Nanobody variants against acylphosphatase

A leucine on a beta strand of acylphosphatase lies at the middle of the target site, offering a binder both a hydrophobic side chain and a backbone to hydrogen bond with. The binder here is a nanobody. All structures and binding effects described below are computed, and none has been measured.

Target sequence: MGIPDIRMLISVEFEVFGHVQGCYFTKYTRDLCTKAGIKGWVKNSKQGTIIGKIQGPKEEVNRMIDWLSKEGSPGCQIEKCILQNTTTLNRLDYKDFAIRF

Starting nanobody: EVQLVESGGGVVQPGRSLRLSCAASGFTLSNFGMHWVRQAPGKGLEWIGNIDPWGVTDYNPSLKSLVTISRDDSTNTLYLQMNSLRAEDTAIYYCARATLVVTRRGSYDEFDYWGKGTLVTVSS

Here is the predicted structure of the unmutated complex.
């Protein structure tokens, strides 16, 4: 049985597969993360996926994961979202959420 | 440079206990779901169990009373404790790292790295 902590900060790396580039996916990700207080970064990969790292309160990060895996930006088609390198944090590693190139 | 190296296998008498180790390098073991899987001679893969990043374990129901999975975060090592070993436990034992795959239909673990395995032979 785990130890749930609503105020626990977590870090998750993600990669979104599908028809996901060319539909403003990274812009929507940044805007949603900024509004939710989630820090990190997102970028278009050379392989045609969307990759990034999100850090914040567990509940907010989980909500963002739902968006990344199920909804995405208008006009995209998400096939899957891979999550890895999940951990707890004592402090956030980033001051904002940025699009990287 | 992700590596998983199992150890602790060998020949052991029925009824004895054995602890296997899986040394992880190139990543933080507690950040991933980690699994033990075995393959008996001439058989397919059999899932033994896992431990998730939060420390929660889950086991193959047919093996639950005989095995315990644990980890030591300070040494980045995964363990499999096996008790009351039987001839049918003879197998190559693997540790594997999982990523979580999320789709509209649900979620499942996908194994992205495997160790080379360690052989356990239970023989009288």
């Amino acid at each position: 049985m785990g130890i749930p902590d609503i105020r626990m900060l977590i870090s998750v790396e993600f990669e979104v597969f599908g028809h996901v580039q060319g539909c403003y996916f990274t812009k929507y990700t940044r805007d949603l993360c900024t509004k939710a207080g989630i820090k990190g970064w997102v970028k278009n990969s050379k392989q045609g996926t969307i990759i990034g790292k999100i850090q914040g309160p567990k509940e907010e990060v989980n909500r963002m994961i739902d968006w990344l895996s199920k909804e995405g930006s208008p006009g995209c088609q998400i096939e899957k979202c891979i999550l890895q390198n999940t951990t707890t944090l004592n402090r956030l590693d980033y001051k904002d959420f940025a699009i990287r190139f | 440079e992700v590596q998983l190296v199992e150890s602790g296998g060998g020949v052991v008498q029925p009824g004895r206990s054995l602890r296997l180790s899986c040394a992880a390098s190139g990543f933080t073991l507690s950040n991933f779901g980690m699994h033990w899987v075995r393959q008996a001679p001439g058989k397919g893969l059999e899932w033994i169990g896992n431990i998730d990043p939060w420390g929660v374990t889950d086991y193959n129901p047919s093996l639950k009373s005989l095995v315990t999975i644990s980890r030591d975060d300070s040494t980045n090592t995964l363990y499999l404790q096996m008790n009351s070993l039987r001839a049918e436990d003879t197998a190559i034992y693997y540790c594997a790292r999982a990523t979580l795959v999320v789709t509209r239909r649900g979620s499942y673990d996908e194994f992205d790295y495997w160790g080379k395995g360690t052989l356990v032979t239970v023989s009288s």

Residues are numbered sequentially along each chain, not by an antibody scheme. At the start, the nanobody's CDR3 loop runs along target residues K80 to L83, CDR1 meets Q84 to T87, and CDR2 reaches M8, T86 and T88. Every mutation is in the nanobody. Each candidate is made from and compared with the reference, the best design so far.

What does R104->K do in CDR3?

Result: Computed binding holds about level, and the reference is unchanged. Arginine hydrogen bonds to the backbone of target K70 and I78, whereas lysine only grazes K70. Those bonds therefore seem dispensable, at least when a long, positively charged side chain remains.

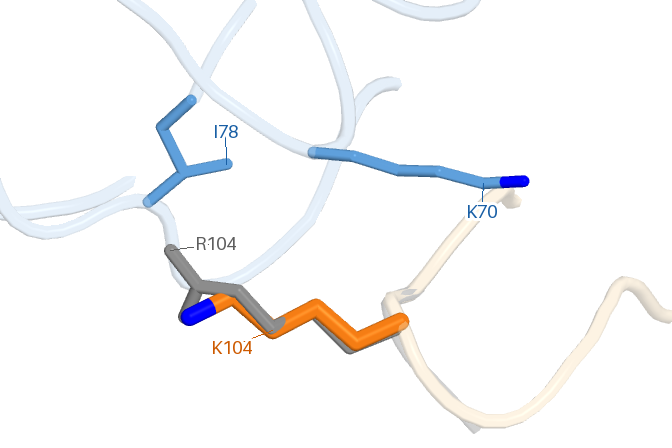
R104->K beside target K70 and I78, with the old side chain in gray, the new one in orange and target residues in blue. These views use one predicted model apiece and draw its polar contacts as dashes; a bond that most other predictions lack is treated as absent in the text.

How does N31->S + V56->D fare?

Result: Computed binding goes down. In CDR1, N31 rests against target N85, T86 and T87 and hydrogen bonds with them, while V56 in CDR2 has no lasting contact. The candidate cannot be placed reliably on the target, so the cost could come from the shorter serine, the added negative charge or both.

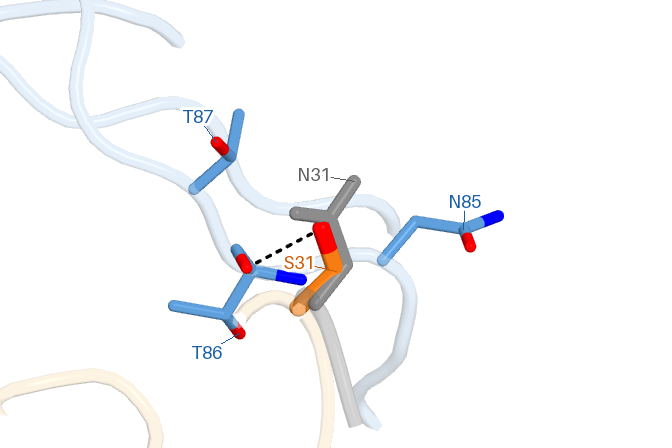
N31->S with target N85, T86 and T87.

What follows from R104->D + D112->L?

Result: Computed binding drops sharply. R104 bonds to the target backbone, and D112, also in CDR3, only brushes target Q84; where their replacements sit is uncertain. Aspartate reverses the charge at 104 and cannot donate hydrogen bonds as arginine does, a plausible cause, though the leucine may contribute.

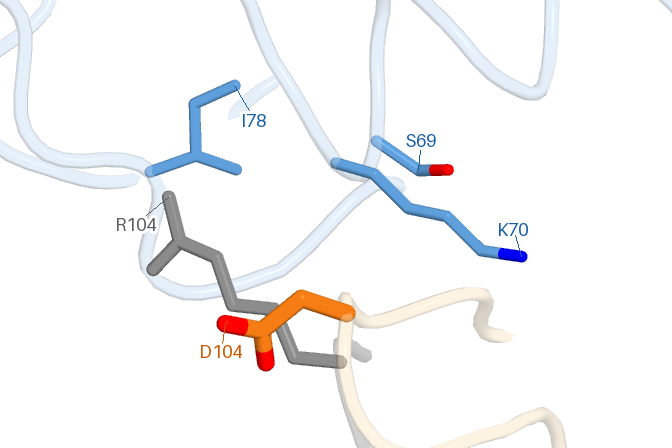
R104->D with target S69, K70 and I78.

And L100->I + D112->G, both in CDR3?

Result: Computed binding goes far down. L100 lies against target L83 and pairs with it backbone to backbone, but the candidate has no dependable bound arrangement. Isoleucine branches closer to the main chain and glycine adds flexibility, so either might unsettle the loop.

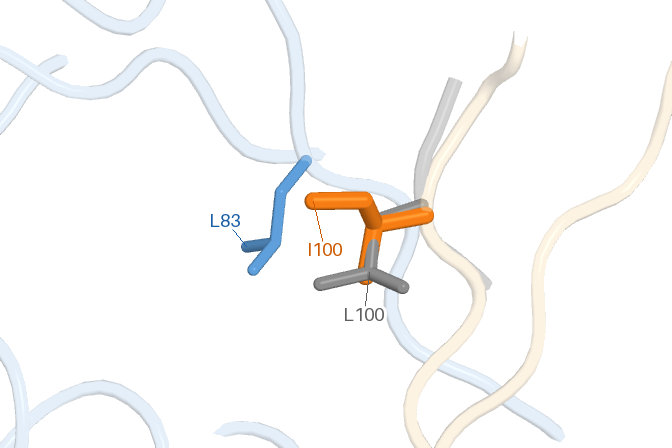
L100->I with target L83.

What happens with F32->S + D112->Y?

Result: There is a large fall in computed binding. The ring of F32 in CDR1 covers target Q84 and N85, a surface that serine is probably too small to span. Tyrosine also adds bulk near Q84, and with the new contacts unresolved, neither mutation can be singled out.

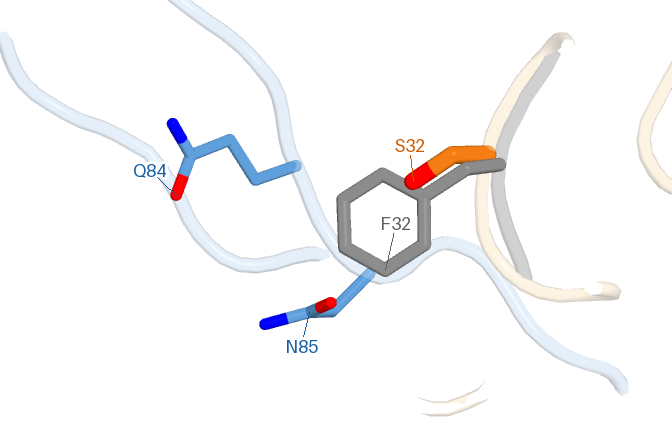
F32->S with target Q84 and N85.

How does F32->R do on its own?

Result: Computed binding declines. Phenylalanine leans on target Q84 and N85, while the arginine version finds no clear placement. Although these target residues are polar, their flat amide groups and carbon stems may suit an aromatic ring better than a flexible, charged chain.

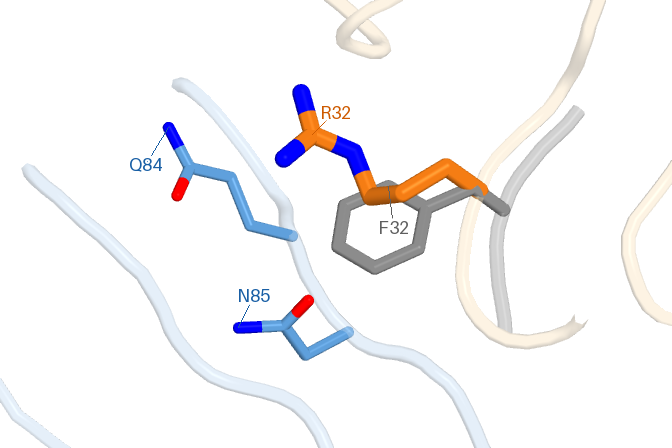
F32->R with target Q84 and N85.

What about W54->F in CDR2?

Result: Computed binding goes up, and this candidate becomes the reference. Tryptophan touches target M8, T86 and T88. Phenylalanine keeps those neighbors and also reaches I10 and K58. The smaller ring appears to settle more closely into a patch where methionine, isoleucine and the carbon chain of lysine can all supply nonpolar surface.

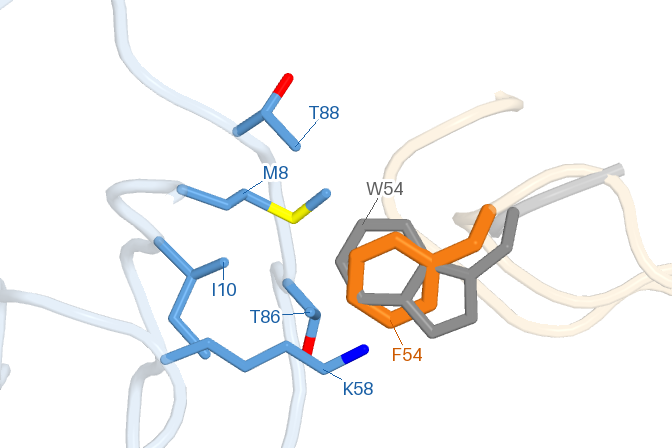
W54->F with target M8, I10, K58, T86 and T88.

Where does N31->A + F111->P lead?

Result: Computed binding rises, and both mutations join F54 in the reference. Alanine gives up asparagine's hydrogen bond to target T87 and its packing against T86, yet keeps the contact with N85 and the main-chain bond to T86. Position 111 in CDR3 has no persistent target contact before or after. The contacts do not explain the gain; proline might stiffen the loop, but neither mutation is tested alone.

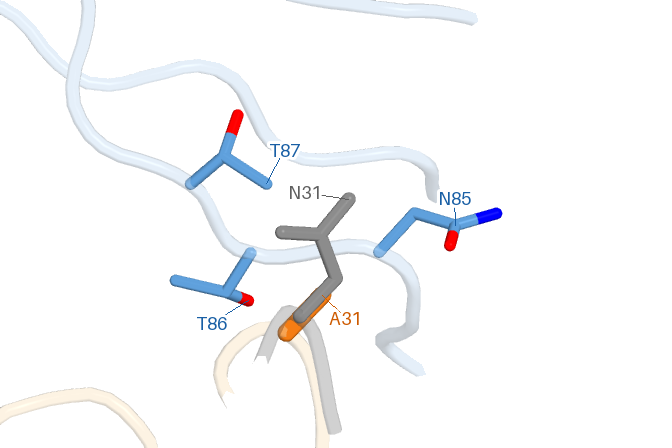
N31->A with target N85, T86 and T87.

What is the effect of V101->E + V102->W?

Result: Computed binding falls steeply. In CDR3, V101 lies against target K80, while V102 fits against S69 and L83 and makes a backbone bond with C81. The candidate's position is uncertain. Glutamate could in principle pair with the target lysine, but it favors an extended strand less than valine does, and tryptophan may be too large for its space.

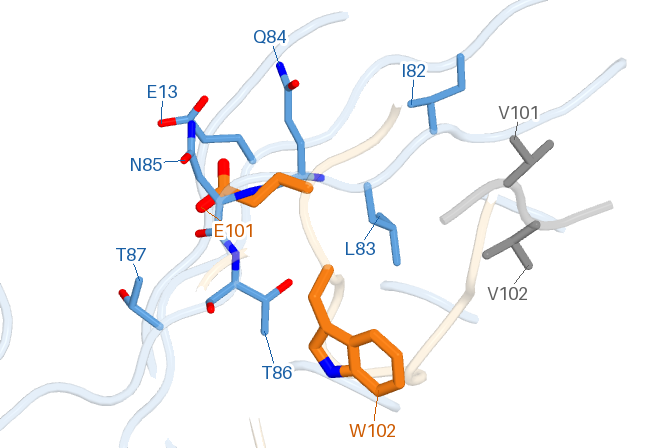
V101->E + V102->W laid onto the earlier design's pose, with target E13 and I82 through T87.

How does F54->L + R104->G compare?

Result: Computed binding is far lower. The pair removes the ring that meets target M8, I10, K58 and T86, along with the arginine that bonds to the backbone of K70 and I78. No trustworthy pose emerges, perhaps because both ends of the interface are loosened at once.

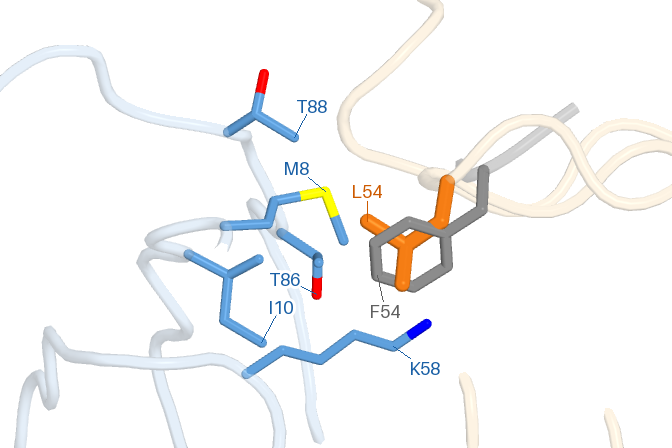
F54->L with target M8, I10, K58, T86 and T88.

What comes of V101->P + V102->T?

Result: Computed binding goes down heavily. The valines hold CDR3 against target K80, S69 and L83, and their replacements cannot be located with confidence. Proline may distort the backbone next to the bond with target C81, while threonine, though shaped like valine, would bring a hydroxyl toward the nonpolar L83.

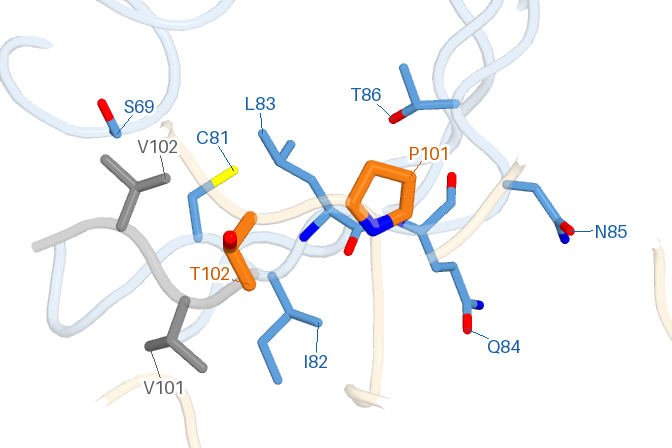
V101->P + V102->T laid onto the earlier design's pose, with target S69 and C81 through T86.

And S30->D + R104->Y?

Result: Computed binding drops a long way. S30 in CDR1 only skims target T86, whereas R104 rests on K70 and bonds to the backbone there and at I78. The new contacts are unclear. Both mutations make the nanobody more negative, and losing the positive side chain at 104 is one plausible cause.

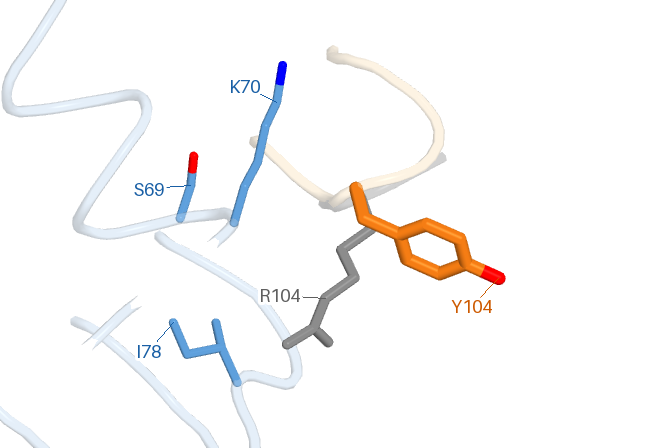
R104->Y with target S69, K70 and I78.

What does F32->K + V101->I do?

Result: Computed binding goes down by a wide margin. F32 covers target Q84 and N85 and V101 meets K80, but the candidate has no well-defined fit. Losing the ring probably hurts, as it does with arginine at 32, although isoleucine's extra bulk may add to the damage.

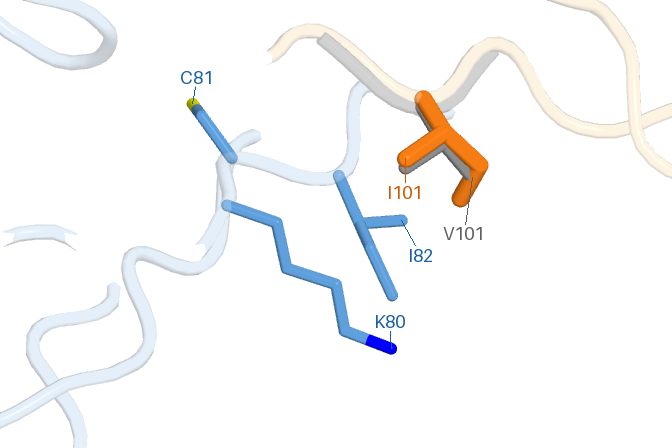
V101->I with target K80, C81 and I82.

How does A31->S + L100->F turn out?

Result: Computed binding goes down. Serine keeps alanine's contacts and adds a hydrogen bond to the backbone of target T86, and phenylalanine keeps leucine's packing and backbone bond with L83. However, nanobody V102 loses its own contact with L83. The ring may be displacing that neighbor, and the added hydrogen bond does not make the pair an improvement.

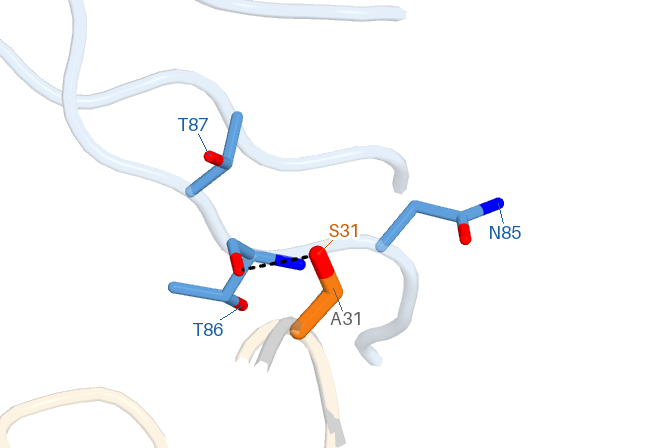
A31->S with target N85, T86 and T87.

What about A31->S + V102->Y?

Result: A steep drop in computed binding follows. A31 sits by target N85 and T86 and V102 against S69 and L83, while the candidate's placement is in doubt. Since serine at 31 keeps its contacts in the previous candidate, suspicion falls mainly on tyrosine overfilling the valine's space.

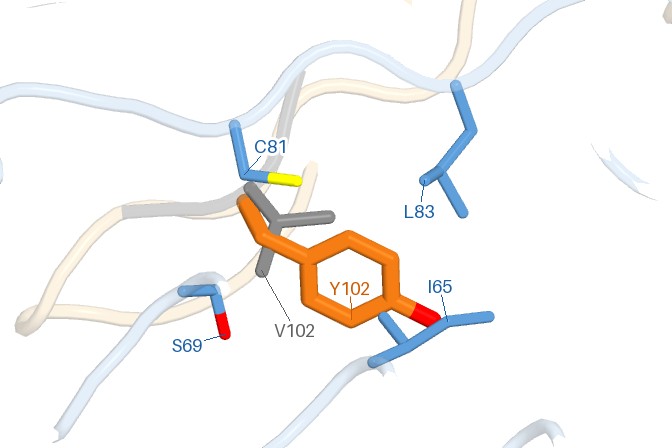
V102->Y with target I65, S69, C81 and L83.

What happens with F54->I alone?

Result: Computed binding falls sharply. Phenylalanine spans target M8, I10, K58 and T86, but the isoleucine version yields no reliable complex. Hydrophobicity alone seems insufficient here: the patch appears to prefer a flat aromatic face, which both phenylalanine and tryptophan provide.

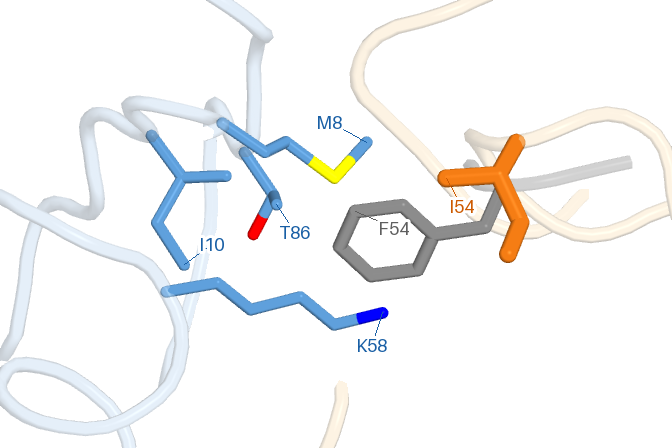
F54->I with target M8, I10, K58 and T86.

How does S30->I + L100->H fare?

Result: Computed binding goes up, and the reference takes on both mutations. Isoleucine, like serine, makes only glancing contact with target T86, and histidine preserves leucine's packing and backbone bond with L83. These unchanged contacts leave the gain unexplained, and it can be credited only to the pair.

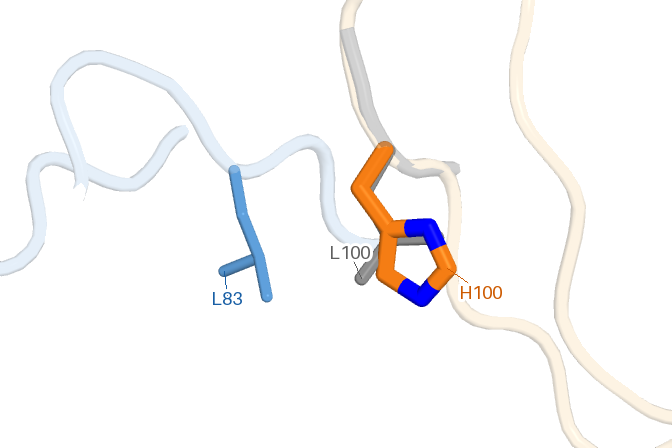
L100->H with target L83.

What is the effect of H100->M + R104->Y?

Result: Computed binding goes far down. Methionine retains histidine's interactions with target L83. Tyrosine, however, makes no sustained contact, where arginine lies against target K70 and bonds to its backbone. This points toward position 104 as the cause, without isolating it.

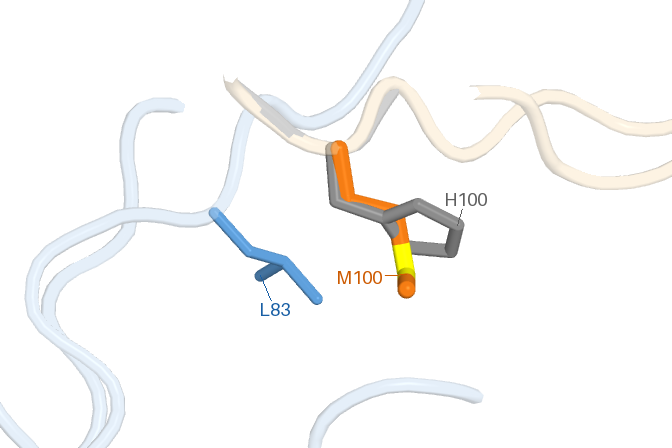
H100->M with target L83.

The best design overall carries S30->I + N31->A + W54->F + L100->H + F111->P. Its computed binding is far above that of the start, and its interface is predicted with confidence.

Final nanobody: EVQLVESGGGVVQPGRSLRLSCAASGFTLIAFGMHWVRQAPGKGLEWIGNIDPFGVTDYNPSLKSLVTISRDDSTNTLYLQMNSLRAEDTAIYYCARATHVVTRRGSYDEPDYWGKGTLVTVSS

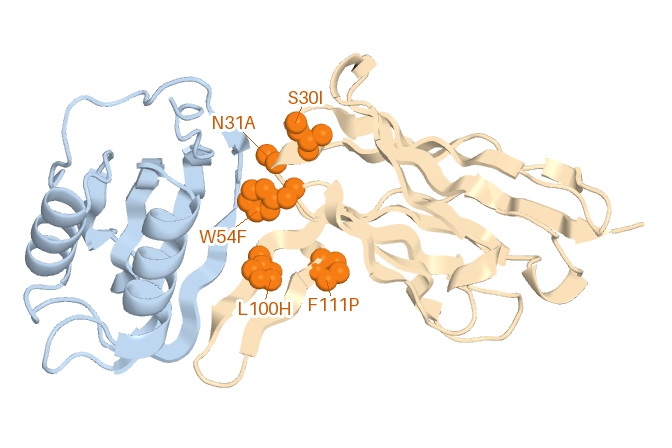
The whole final complex, with the target in pale blue, the nanobody in pale orange and the side chains that differ from the start as orange spheres.

What does this target want from a binder?

The predictions favor a CDR3 that pairs with the target strand, with backbone bonds from nanobody positions 100 and 102 to target L83 and C81. T99 rests on target I82, and V101 and T103 on K80. Leucine and histidine both serve at 100. The valines at 101 and 102 are best kept, since every candidate altering either fares much worse, though always with two mutations at once. At 104, the predictions favor a long, positive side chain near target K70, either arginine or lysine. Candidates with aspartate, glycine or tyrosine there all rank far lower, again alongside a second mutation.

The clearest predicted preferences are for aromatic rings. Phenylalanine at nanobody position 54 suits the target patch of M8, I10, K58 and T86 better than tryptophan and far better than isoleucine. Phenylalanine at 32 is favored over the target's Q84 and N85, where small or positively charged replacements are best avoided. Next to it, alanine at 31 is enough to keep the backbone bond with target T86. Nanobody I30 and P111 belong to favored pairs, but they make little or no contact, and their individual value remains unknown.